# Antibody mutations against a YHS domain-containing protein

Our target is a YHS domain-containing protein from Burkholderiaceae, possibly just one domain of it. The site we are looking at spans strands and nearby helices, and mixes aromatic side chains with charged ones, especially arginines.

Here is the target: MARNQRDTPPLKDGEYWATCKERSPMAAILNGHGAVFPQSRMTVRDGWAYFMRDGKEVWRCNARYAAFNFTIQDA

And here is our starting antibody Fv: VH: QVQLQQPGAELVKPGASVKLSCKASGYTFAFQDMNWVKQRPGQGLEWIGNVFPFNGYTNYNEKFKNKATLTVDTSSSTAYMQLSSLTSDDSAFYYCVRQDHRGFAYWGQGTLVTVSA VL: EIVMTQAAPSVPVTPGESVSISCRSSKSLFLNPGIAGLNWFLQRPGQSPQLLIYRISNRFSGVPDRFSGSGSETAFTLRTSRVEAEDVGVYYCMQDLRNPHTFGSGTKLELK

In silico complex, binder last:
Amino acid sequence: MARNQRDTPPLKDGEYWATCKERSPMAAILNGHGAVFPQSRMTVRDGWAYFMRDGKEVWRCNARYAAFNFTIQDA
Amino acid sequence: QVQLQQPGAELVKPGASVKLSCKASGYTFAFQDMNWVKQRPGQGLEWIGNVFPFNGYTNYNEKFKNKATLTVDTSSSTAYMQLSSLTSDDSAFYYCVRQDHRGFAYWGQGTLVTVSA
Amino acid sequence: EIVMTQAAPSVPVTPGESVSISCRSSKSLFLNPGIAGLNWFLQRPGQSPQLLIYRISNRFSGVPDRFSGSGSETAFTLRTSRVEAEDVGVYYCMQDLRNPHTFGSGTKLELK
Repeated sequence: MARNQRDTPPLKDGEYWATCKERSPMAAILNGHGAVFPQSRMTVRDGWAYFMRDGKEVWRCNARYAAFNFTIQDA
Repeated sequence: QVQLQQPGAELVKPGASVKLSCKASGYTFAFQDMNWVKQRPGQGLEWIGNVFPFNGYTNYNEKFKNKATLTVDTSSSTAYMQLSSLTSDDSAFYYCVRQDHRGFAYWGQGTLVTVSA
Repeated sequence: EIVMTQAAPSVPVTPGESVSISCRSSKSLFLNPGIAGLNWFLQRPGQSPQLLIYRISNRFSGVPDRFSGSGSETAFTLRTSRVEAEDVGVYYCMQDLRNPHTFGSGTKLELK
């Protein structure tokens, strides 16, 4: 496992947009990201990322996973 | 099928250390937090801490910070907890628990640690 | 640290009864209206705990629909509508919103 991936700090607490890197809903489902596809709001707190759609949480993961697997923009 | 395999029991002497194992299968080990939970026989549950196996990053309950050390071996999909300076207060079941988007979804069967002179 | 309180240490039941188990937290278990961190577990005699309800009201896979959860801010309830013998055990509430994660002291559901 690459050293720099292991050392990536978690995202700071805050509000974000998270966009799937997958190009289709089926690819997102296969990678376990179907609930986020194509994008969602994402709240980070205490190393954990919470994904929101229409005012409801649809998914959550470790914030380091989110930083690696999604395209992240400040909200 | 997610499975977490733990040895059933460990008998140890006061003052010694023990390293408990939790072998995971049925999911991508690197990407889900592994938690450890203490339960004295007939009593409640205490969260010890967790590790994110991808990078080994840990969080500890302050109560256990000087008692437990959490590590992983990703090549064997195994999480470890070392308990140091054992006393009778450390006699308990210790569970590993995989956390996913639904929380503490999968529990090992627990290892009973008995600290006895 | 968030203290989780289950005021009733045990509840005697007869099969077929409806029962509710209460849990209170010392702080809100919502980050915002859509994100909650309250979960329920059942520990049957001789077994490890098993997840019943996550995020207040979502049943985990394989959990019978007679189990339901509700609550707001700091007060939460687990309900089972027709108690069966397999429902006997200790029920724990737990918060995973803040570190350290904390459990309630448990409520034992016992057959009369």

Numbering runs sequentially along each chain. Antibody residues carry HC or LC, for heavy or light chain, and unlabelled residues belong to the target. Every structure and binding effect here is predicted by computer, not measured at the bench. We compare each step with the baseline, the best design so far.

## Step 1: LC p.Arg55Lys and LC p.Asp96Phe

We begin with charge. LC Arg55 forms a salt bridge with Glu57 and lies against the like-charged Arg60, while LC Asp96 pairs with Arg60.

The mutations are predicted to be strongly deleterious, and no reliable binding arrangement emerges. Lysine keeps its charge, but phenylalanine cannot form a salt bridge, a plausible cost that we cannot separate here.

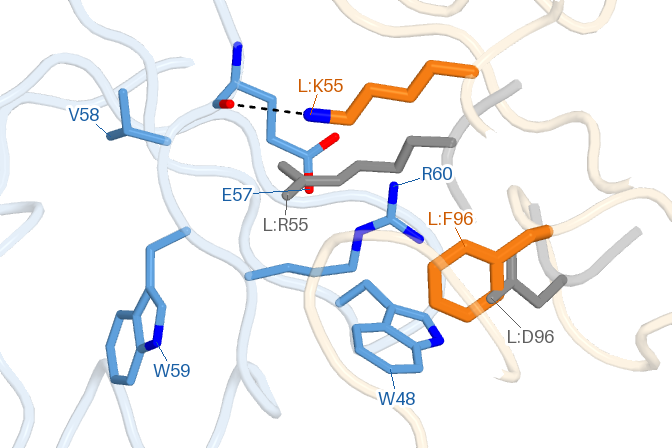
LC p.Arg55Lys and LC p.Asp96Phe near Trp48, Glu57 and Arg60, with old side chains gray, new ones orange and target residues blue. Throughout, dashed lines are the polar contacts of just the one model drawn; only those that persist from model to model count as bonds in the text.

## Step 2: LC p.Leu31Phe and LC p.Arg55Glu

LC Leu31 rests against Arg45 and Tyr50, and LC Arg55 is Glu57's partner.

This pair is predicted to destabilize the complex severely, leaving its geometry uncertain. Glutamate facing Glu57 would turn attraction into repulsion, though the bulkier phenylalanine may contribute.

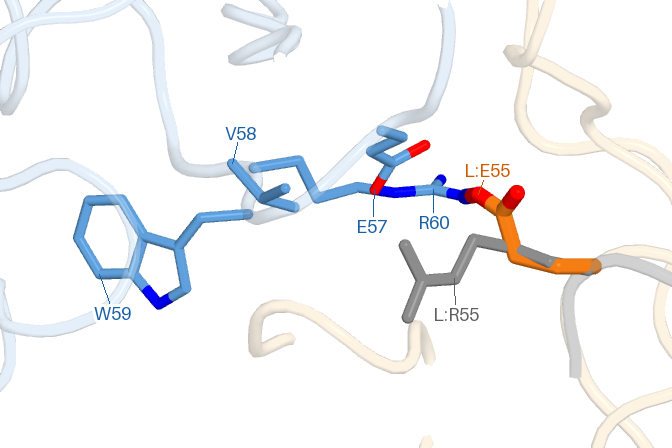
LC p.Arg55Glu beside Glu57 and Arg60.

## Step 3: HC p.Gln99Leu and LC p.Gly34Ala

HC Gln99 lies against Trp48, and LC Gly34 makes a backbone-to-backbone hydrogen bond with Glu57.

The predicted effect is highly deleterious, with no dependable model of the complex. Leucine removes a polar amide and alanine restricts the backbone, but we cannot tell which matters.

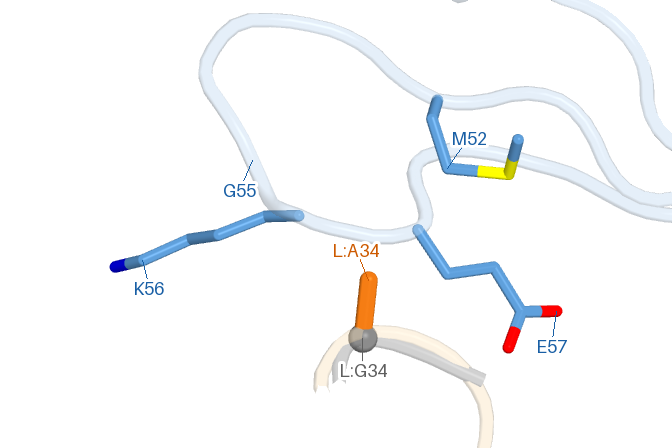
LC p.Gly34Ala near Met52, Gly55 and Glu57.

## Step 4: LC p.Asn99Gln and LC p.His101Tyr

Now for LC Asn99 and LC His101, neither of which has a consistent target contact.

The change is predicted to be beneficial, and both mutations enter the baseline. LC Gln99 stays clear of the target, while LC Tyr101 grazes Trp48. The larger ring may help fill the interface's edge, but so faint a contact explains little.

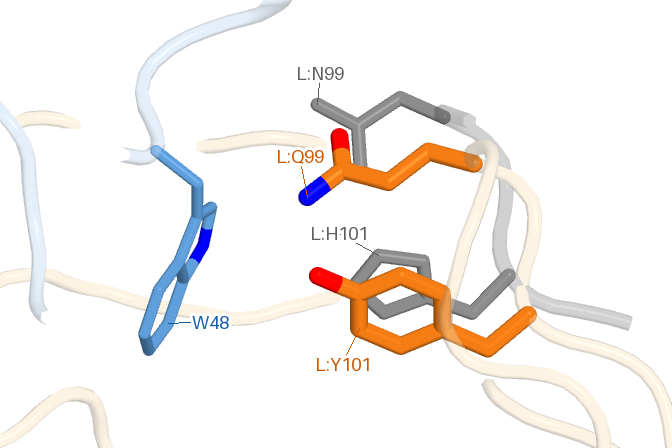
LC p.His101Tyr and LC p.Asn99Gln, shown with Trp48.

## Step 5: HC p.His101Asn, LC p.Leu31Phe and LC p.Leu97Met

HC His101 sits against Trp59 and Arg60, LC Leu31 meets Arg45 and Tyr50, and LC Leu97 brushes Tyr50.

Together, the mutations are predicted to destabilize the complex. HC Asn101 keeps its neighbours, LC Phe31 trades Tyr50 for Thr43, and LC Met97 gains a backbone hydrogen bond to Arg45. Elsewhere, LC Arg55 loses its salt bridge with Glu57, which may outweigh that gain.

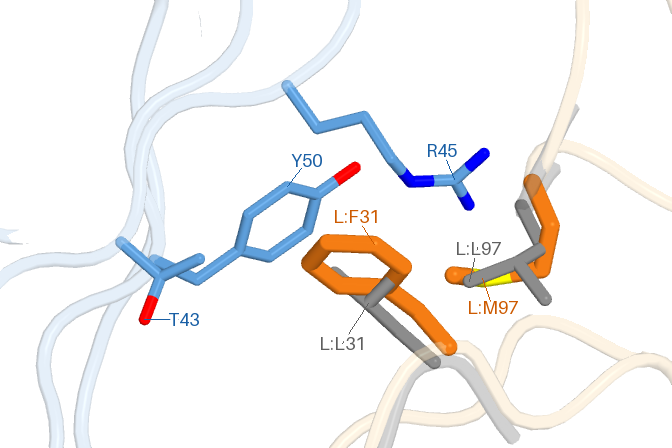
LC p.Leu31Phe and LC p.Leu97Met with Thr43, Arg45 and Tyr50.

## Step 6: HC p.Asp100Ala and LC p.Ala36Ile

HC Asp100 only skims Trp48, while LC Ala36 hydrogen-bonds to Arg60 through its backbone.

These mutations are predicted to be deleterious. Both contacts survive, and LC Ile35 picks up Thr43, but LC Arg55 no longer rests against Arg60. Perhaps the branched isoleucine or the missing charge shifts the loops.

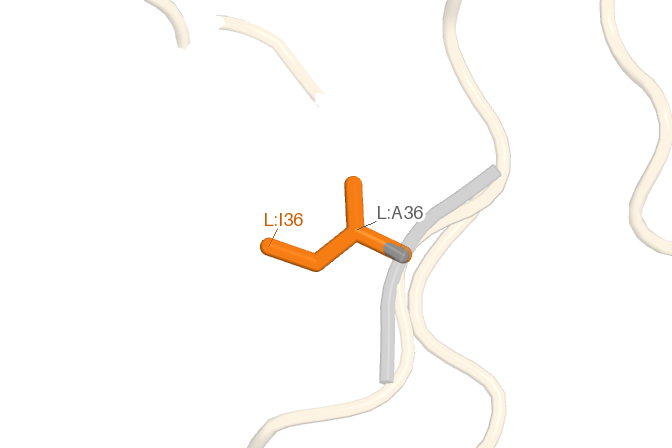
LC p.Ala36Ile, with no target residue near enough to draw.

## Step 7: HC p.Gln99Ser and LC p.Ala36Asn

We return to HC Gln99, against Trp48, and LC Ala36, whose backbone bonds to Arg60.

The prediction is destabilizing. LC Asn36 keeps the backbone bond, but the short HC Ser99 hardly reaches Trp48. Reduced packing against that ring is the likelier cause.

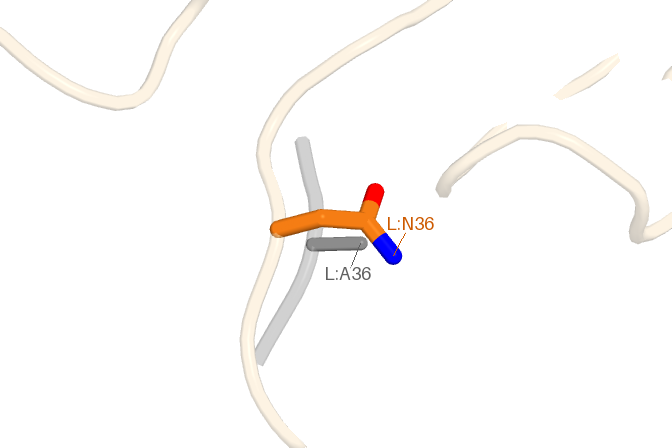
LC p.Ala36Asn, with no target residue within drawing range.

## Step 8: HC p.Tyr57His, LC p.Ile35Phe and LC p.Tyr101Lys

HC Tyr57 leans on Arg64, LC Ile35 nestles against Tyr50 and Met52, and LC Tyr101 grazes Trp48.

This combination is predicted to be strongly deleterious. HC His57 retains Arg64, LC Phe35 adds Glu57, and HC Asp33 gains packing and a hydrogen bond with Trp48, which LC Lys101 no longer touches. So added contacts guarantee nothing. Crowding by phenylalanine, or an extra positive charge near an arginine-rich site, could be responsible.

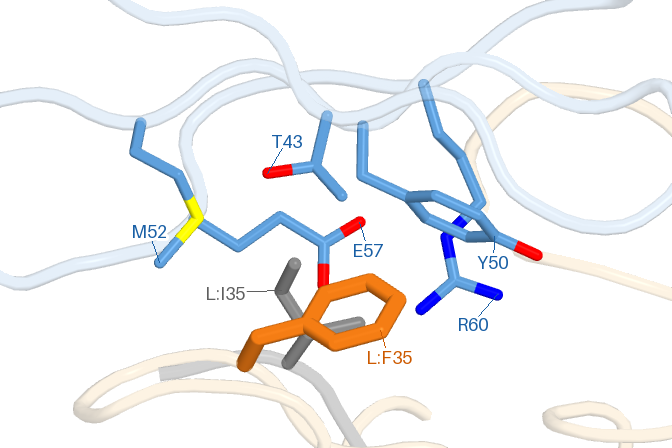
LC p.Ile35Phe among Tyr50, Met52 and Glu57.

## Step 9: HC p.Asn55Thr and LC p.Ile35Gly

In this baseline, HC Asn55 lightly touches Arg6 and Arg64, and LC Ile35 covers Tyr50 and Met52.

The pair is predicted to destabilize the complex. HC Thr55 behaves much like asparagine, but LC Gly35 loses Tyr50 and merely brushes Met52 and Glu57. LC Leu31 now meets Met52, and HC Asp33 engages Trp48, apparently without making up for the missing hydrophobic side chain.

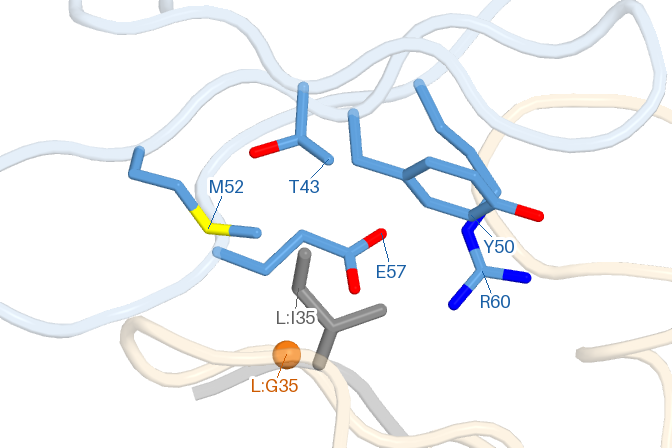
LC p.Ile35Gly with Tyr50, Met52 and Glu57.

## Step 10: HC p.Asp33Phe, HC p.Phe54Tyr and LC p.Tyr101Phe

HC Asp33 hydrogen-bonds to Asn62. HC Phe54 lies along Gln5 and Arg6, with a backbone bond to the latter, and LC Tyr101 skims Trp48.

A large destabilization is predicted, and the antibody cannot be placed reliably. The aromatic swaps only add or remove a hydroxyl, so suspicion falls on replacing a small hydrogen-bonding aspartate with a bulky ring.

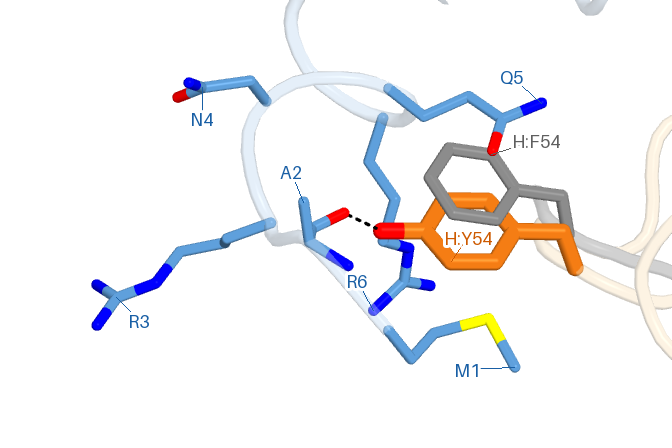
HC p.Phe54Tyr beside target residues Met1 through Arg6.

## Step 11: HC p.Asn55Asp and LC p.Ala36Asn

HC Asn55 has only glancing contact with Arg6 and Arg64, and LC Ala36 bonds to Arg60 through its backbone.

These mutations are predicted to stabilize the complex, and both join the baseline. HC Asp55 settles against both arginines and forms a salt bridge with Arg64, while LC Asn36 preserves the backbone bond. Charge complementarity is the likely explanation, although aspartate is never tested alone.

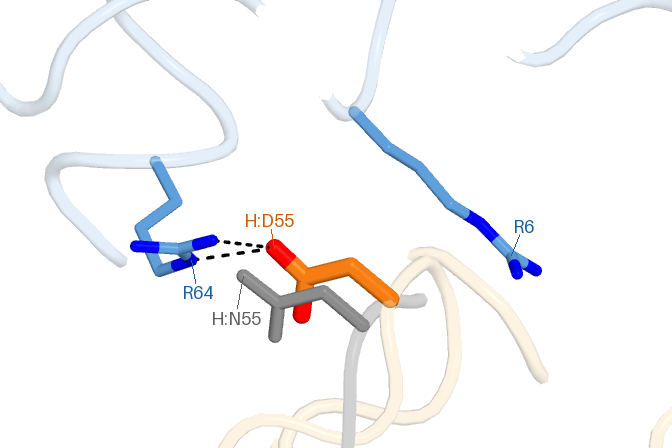
HC p.Asn55Asp with Arg6 and Arg64.

## Step 12: HC p.Tyr57Met and LC p.Phe60Tyr

HC Tyr57 rests on Arg64, whereas LC Phe60 has no lasting target contact.

The result is predicted to be neutral, so the baseline stands. Neither new residue holds a contact, and HC Asp55 loses its packing against Arg6 and Arg64. The tyrosine ring seems dispensable.

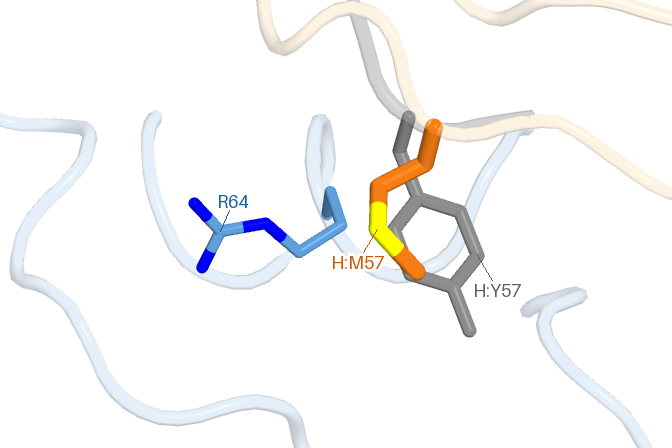
HC p.Tyr57Met, shown with Arg64.

## Step 13: HC p.Gln32His, HC p.Tyr57Met and HC p.Phe104Leu

Of the original residues here, only HC Tyr57 consistently touches the target, at Arg64.

The trio is predicted to be beneficial and becomes part of the baseline. Yet none of the new residues makes a persistent target contact, so contacts don't explain the gain. Given step 12, the other two mutations may be responsible, perhaps by adjusting loop shape.

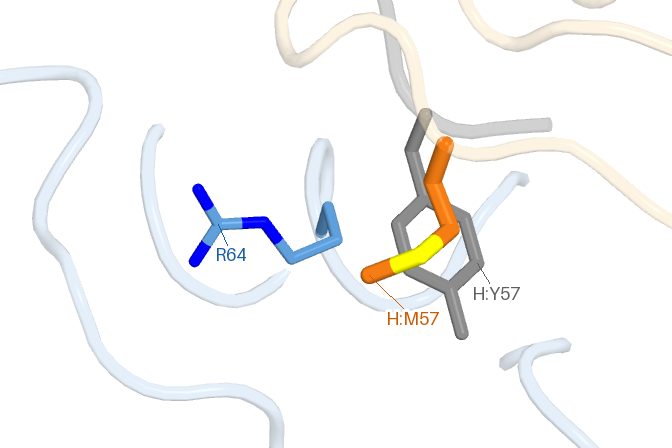
HC p.Tyr57Met and the target's Arg64.

## Step 14: LC p.Ile35Val and LC p.Asn36Gln

LC Ile35 sits against Tyr50 and Met52, and the backbone of LC Asn36 bonds to Arg60.

The predicted effect is neutral, and neither mutation is kept. Valine and glutamine preserve those contacts, and LC Arg98 gains a salt bridge with Asp46. Valine probably retains enough hydrophobic surface, and a backbone bond needs no particular side chain.

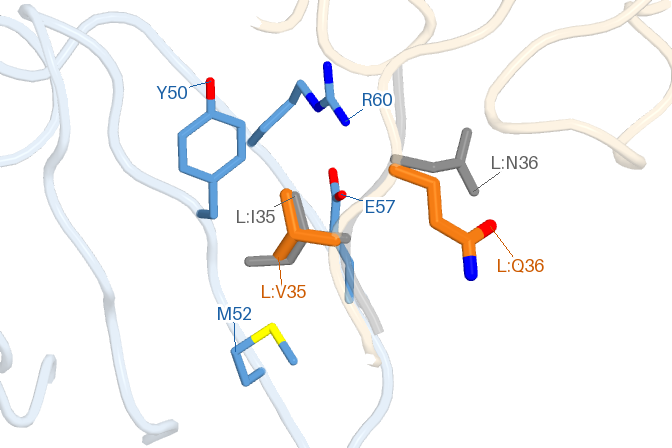
LC p.Ile35Val and LC p.Asn36Gln with Tyr50, Met52, Glu57 and Arg60.

## Step 15: HC p.Asp33Ser and HC p.His101Phe

HC Asp33 hydrogen-bonds to Asn62, and HC His101 lies against Trp59 and Arg60.

The mutations are predicted to destabilize the complex greatly. HC Phe101 keeps both neighbours, but HC Ser33 only brushes Asn62. The lost hydrogen bond would fit step 10, though histidine's polarity may matter too.

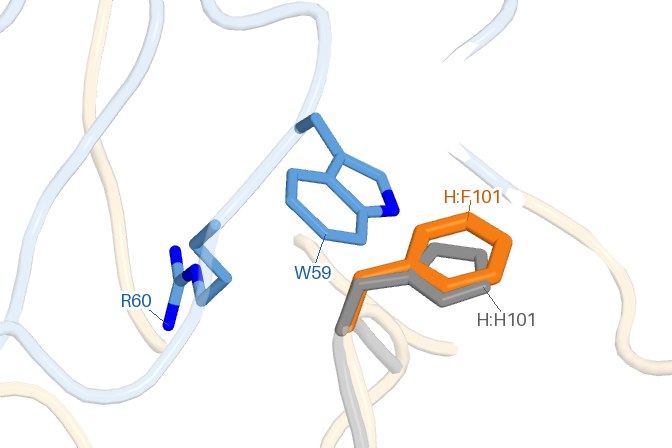
HC p.His101Phe against Trp59 and Arg60.

## Step 16: LC p.Ile35Leu, LC p.Arg55Phe and LC p.Tyr101Asn

LC Ile35 contacts Tyr50 and Met52, LC Arg55 pairs with Glu57 beside Arg60, and LC Tyr101 grazes Trp48.

This set is predicted to be severely deleterious. LC Leu35 adds Glu57, LC Phe55 meets Glu57 and Val58 without a salt bridge, and LC Asn101 leaves Trp48. Elsewhere, LC Leu31 loses Arg45 and Tyr50, while HC His101 swaps its packing against Arg60 for a backbone bond. The missing charge pair and this rearrangement are plausible causes.

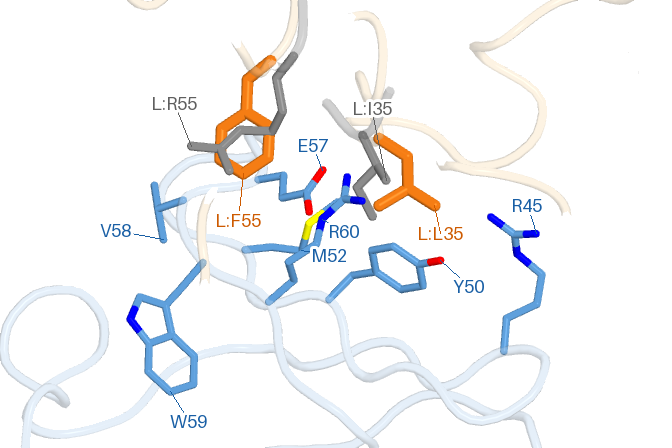
LC p.Ile35Leu and LC p.Arg55Phe with Tyr50, Met52, Glu57 and Val58.

## Step 17: HC p.Phe31Trp and LC p.Leu97Gln

HC Phe31 rests against Tyr65, and LC Leu97 skims Arg45 and Tyr50.

The pair is predicted to be neutral, leaving the baseline unchanged. HC Trp31 reaches Phe68 as well as Tyr65, while LC Gln97 grazes only Tyr50. There appears to be room for a larger ring, without any clear reward.

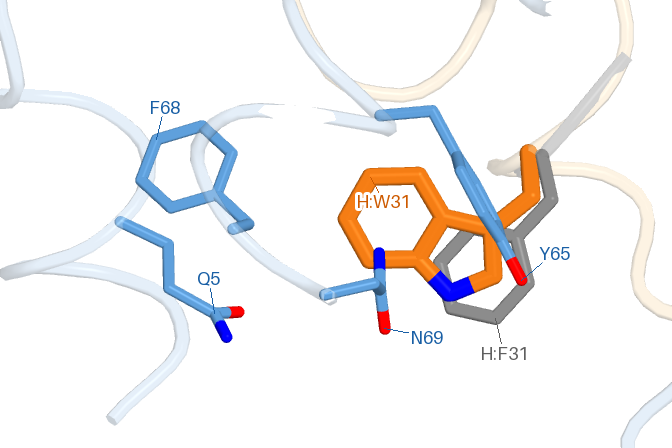
HC p.Phe31Trp near Tyr65 and Phe68.

## Step 18: LC p.Asn32Thr and LC p.Gly34Ala

LC Asn32 lightly touches Met52, and LC Gly34 shares a backbone hydrogen bond with Glu57.

The prediction is neutral, and we keep the baseline. LC Thr32 loses contact, LC Ala34 trades the backbone bond for packing against Met52, and LC Arg98 pairs with Asp46. These changes may cancel. Alanine's tolerance here points toward HC p.Gln99Leu as the problem in step 3.

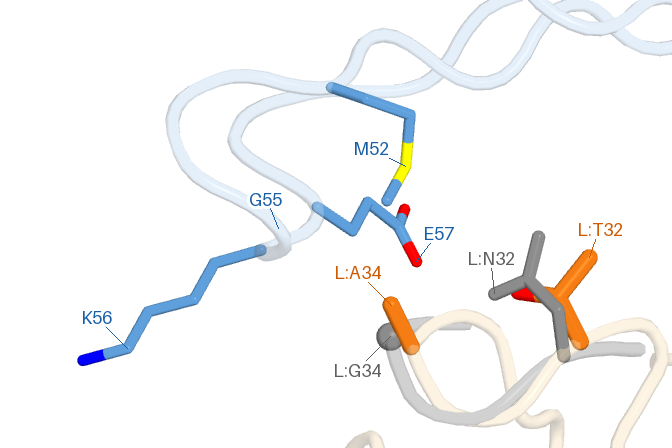
LC p.Gly34Ala and LC p.Asn32Thr near Met52 and Glu57.

## The overall result

The best design comes from step 13: VH: QVQLQQPGAELVKPGASVKLSCKASGYTFAFHDMNWVKQRPGQGLEWIGNVFPFDGMTNYNEKFKNKATLTVDTSSSTAYMQLSSLTSDDSAFYYCVRQDHRGLAYWGQGTLVTVSA VL: EIVMTQAAPSVPVTPGESVSISCRSSKSLFLNPGINGLNWFLQRPGQSPQLLIYRISNRFSGVPDRFSGSGSETAFTLRTSRVEAEDVGVYYCMQDLRQPYTFGSGTKLELK

It carries HC p.Gln32His, p.Asn55Asp, p.Tyr57Met and p.Phe104Leu, with LC p.Ala36Asn, p.Asn99Gln and p.His101Tyr. Its interface is confidently modelled, and its complex is predicted to be far more stable than the starting one.

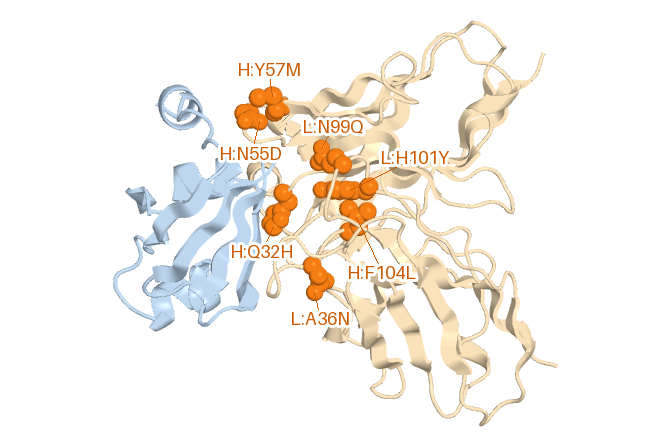
The final complex, with the target pale blue, the antibody pale orange and mutated side chains as orange spheres.

## What this target wants

So what do the predictions favor? Remembering that the mutations came in groups, they favor matched charges: LC Arg55 for Glu57, LC Asp96 for Arg60 and HC Asp55 for Arg64. They also favor HC Asp33 bonding to Asn62, HC Gln99 reaching Trp48, and HC His101 against Trp59 and Arg60.

Over Tyr50 and Met52, they favor modest aliphatic side chains, namely leucine at LC 31 and isoleucine or valine at LC 35. Aromatic rings at HC 31, 52 and 54 cover the helical patch around Tyr65 and Phe68. LC 36 contributes its backbone, and the ring at HC 57 appears optional.

The predictions argue against replacing LC Arg55 or HC Asp33, shortening HC Gln99 or making it nonpolar, and putting phenylalanine or glycine at LC 35. Above all, they discourage giving up the established salt bridges for extra bulk.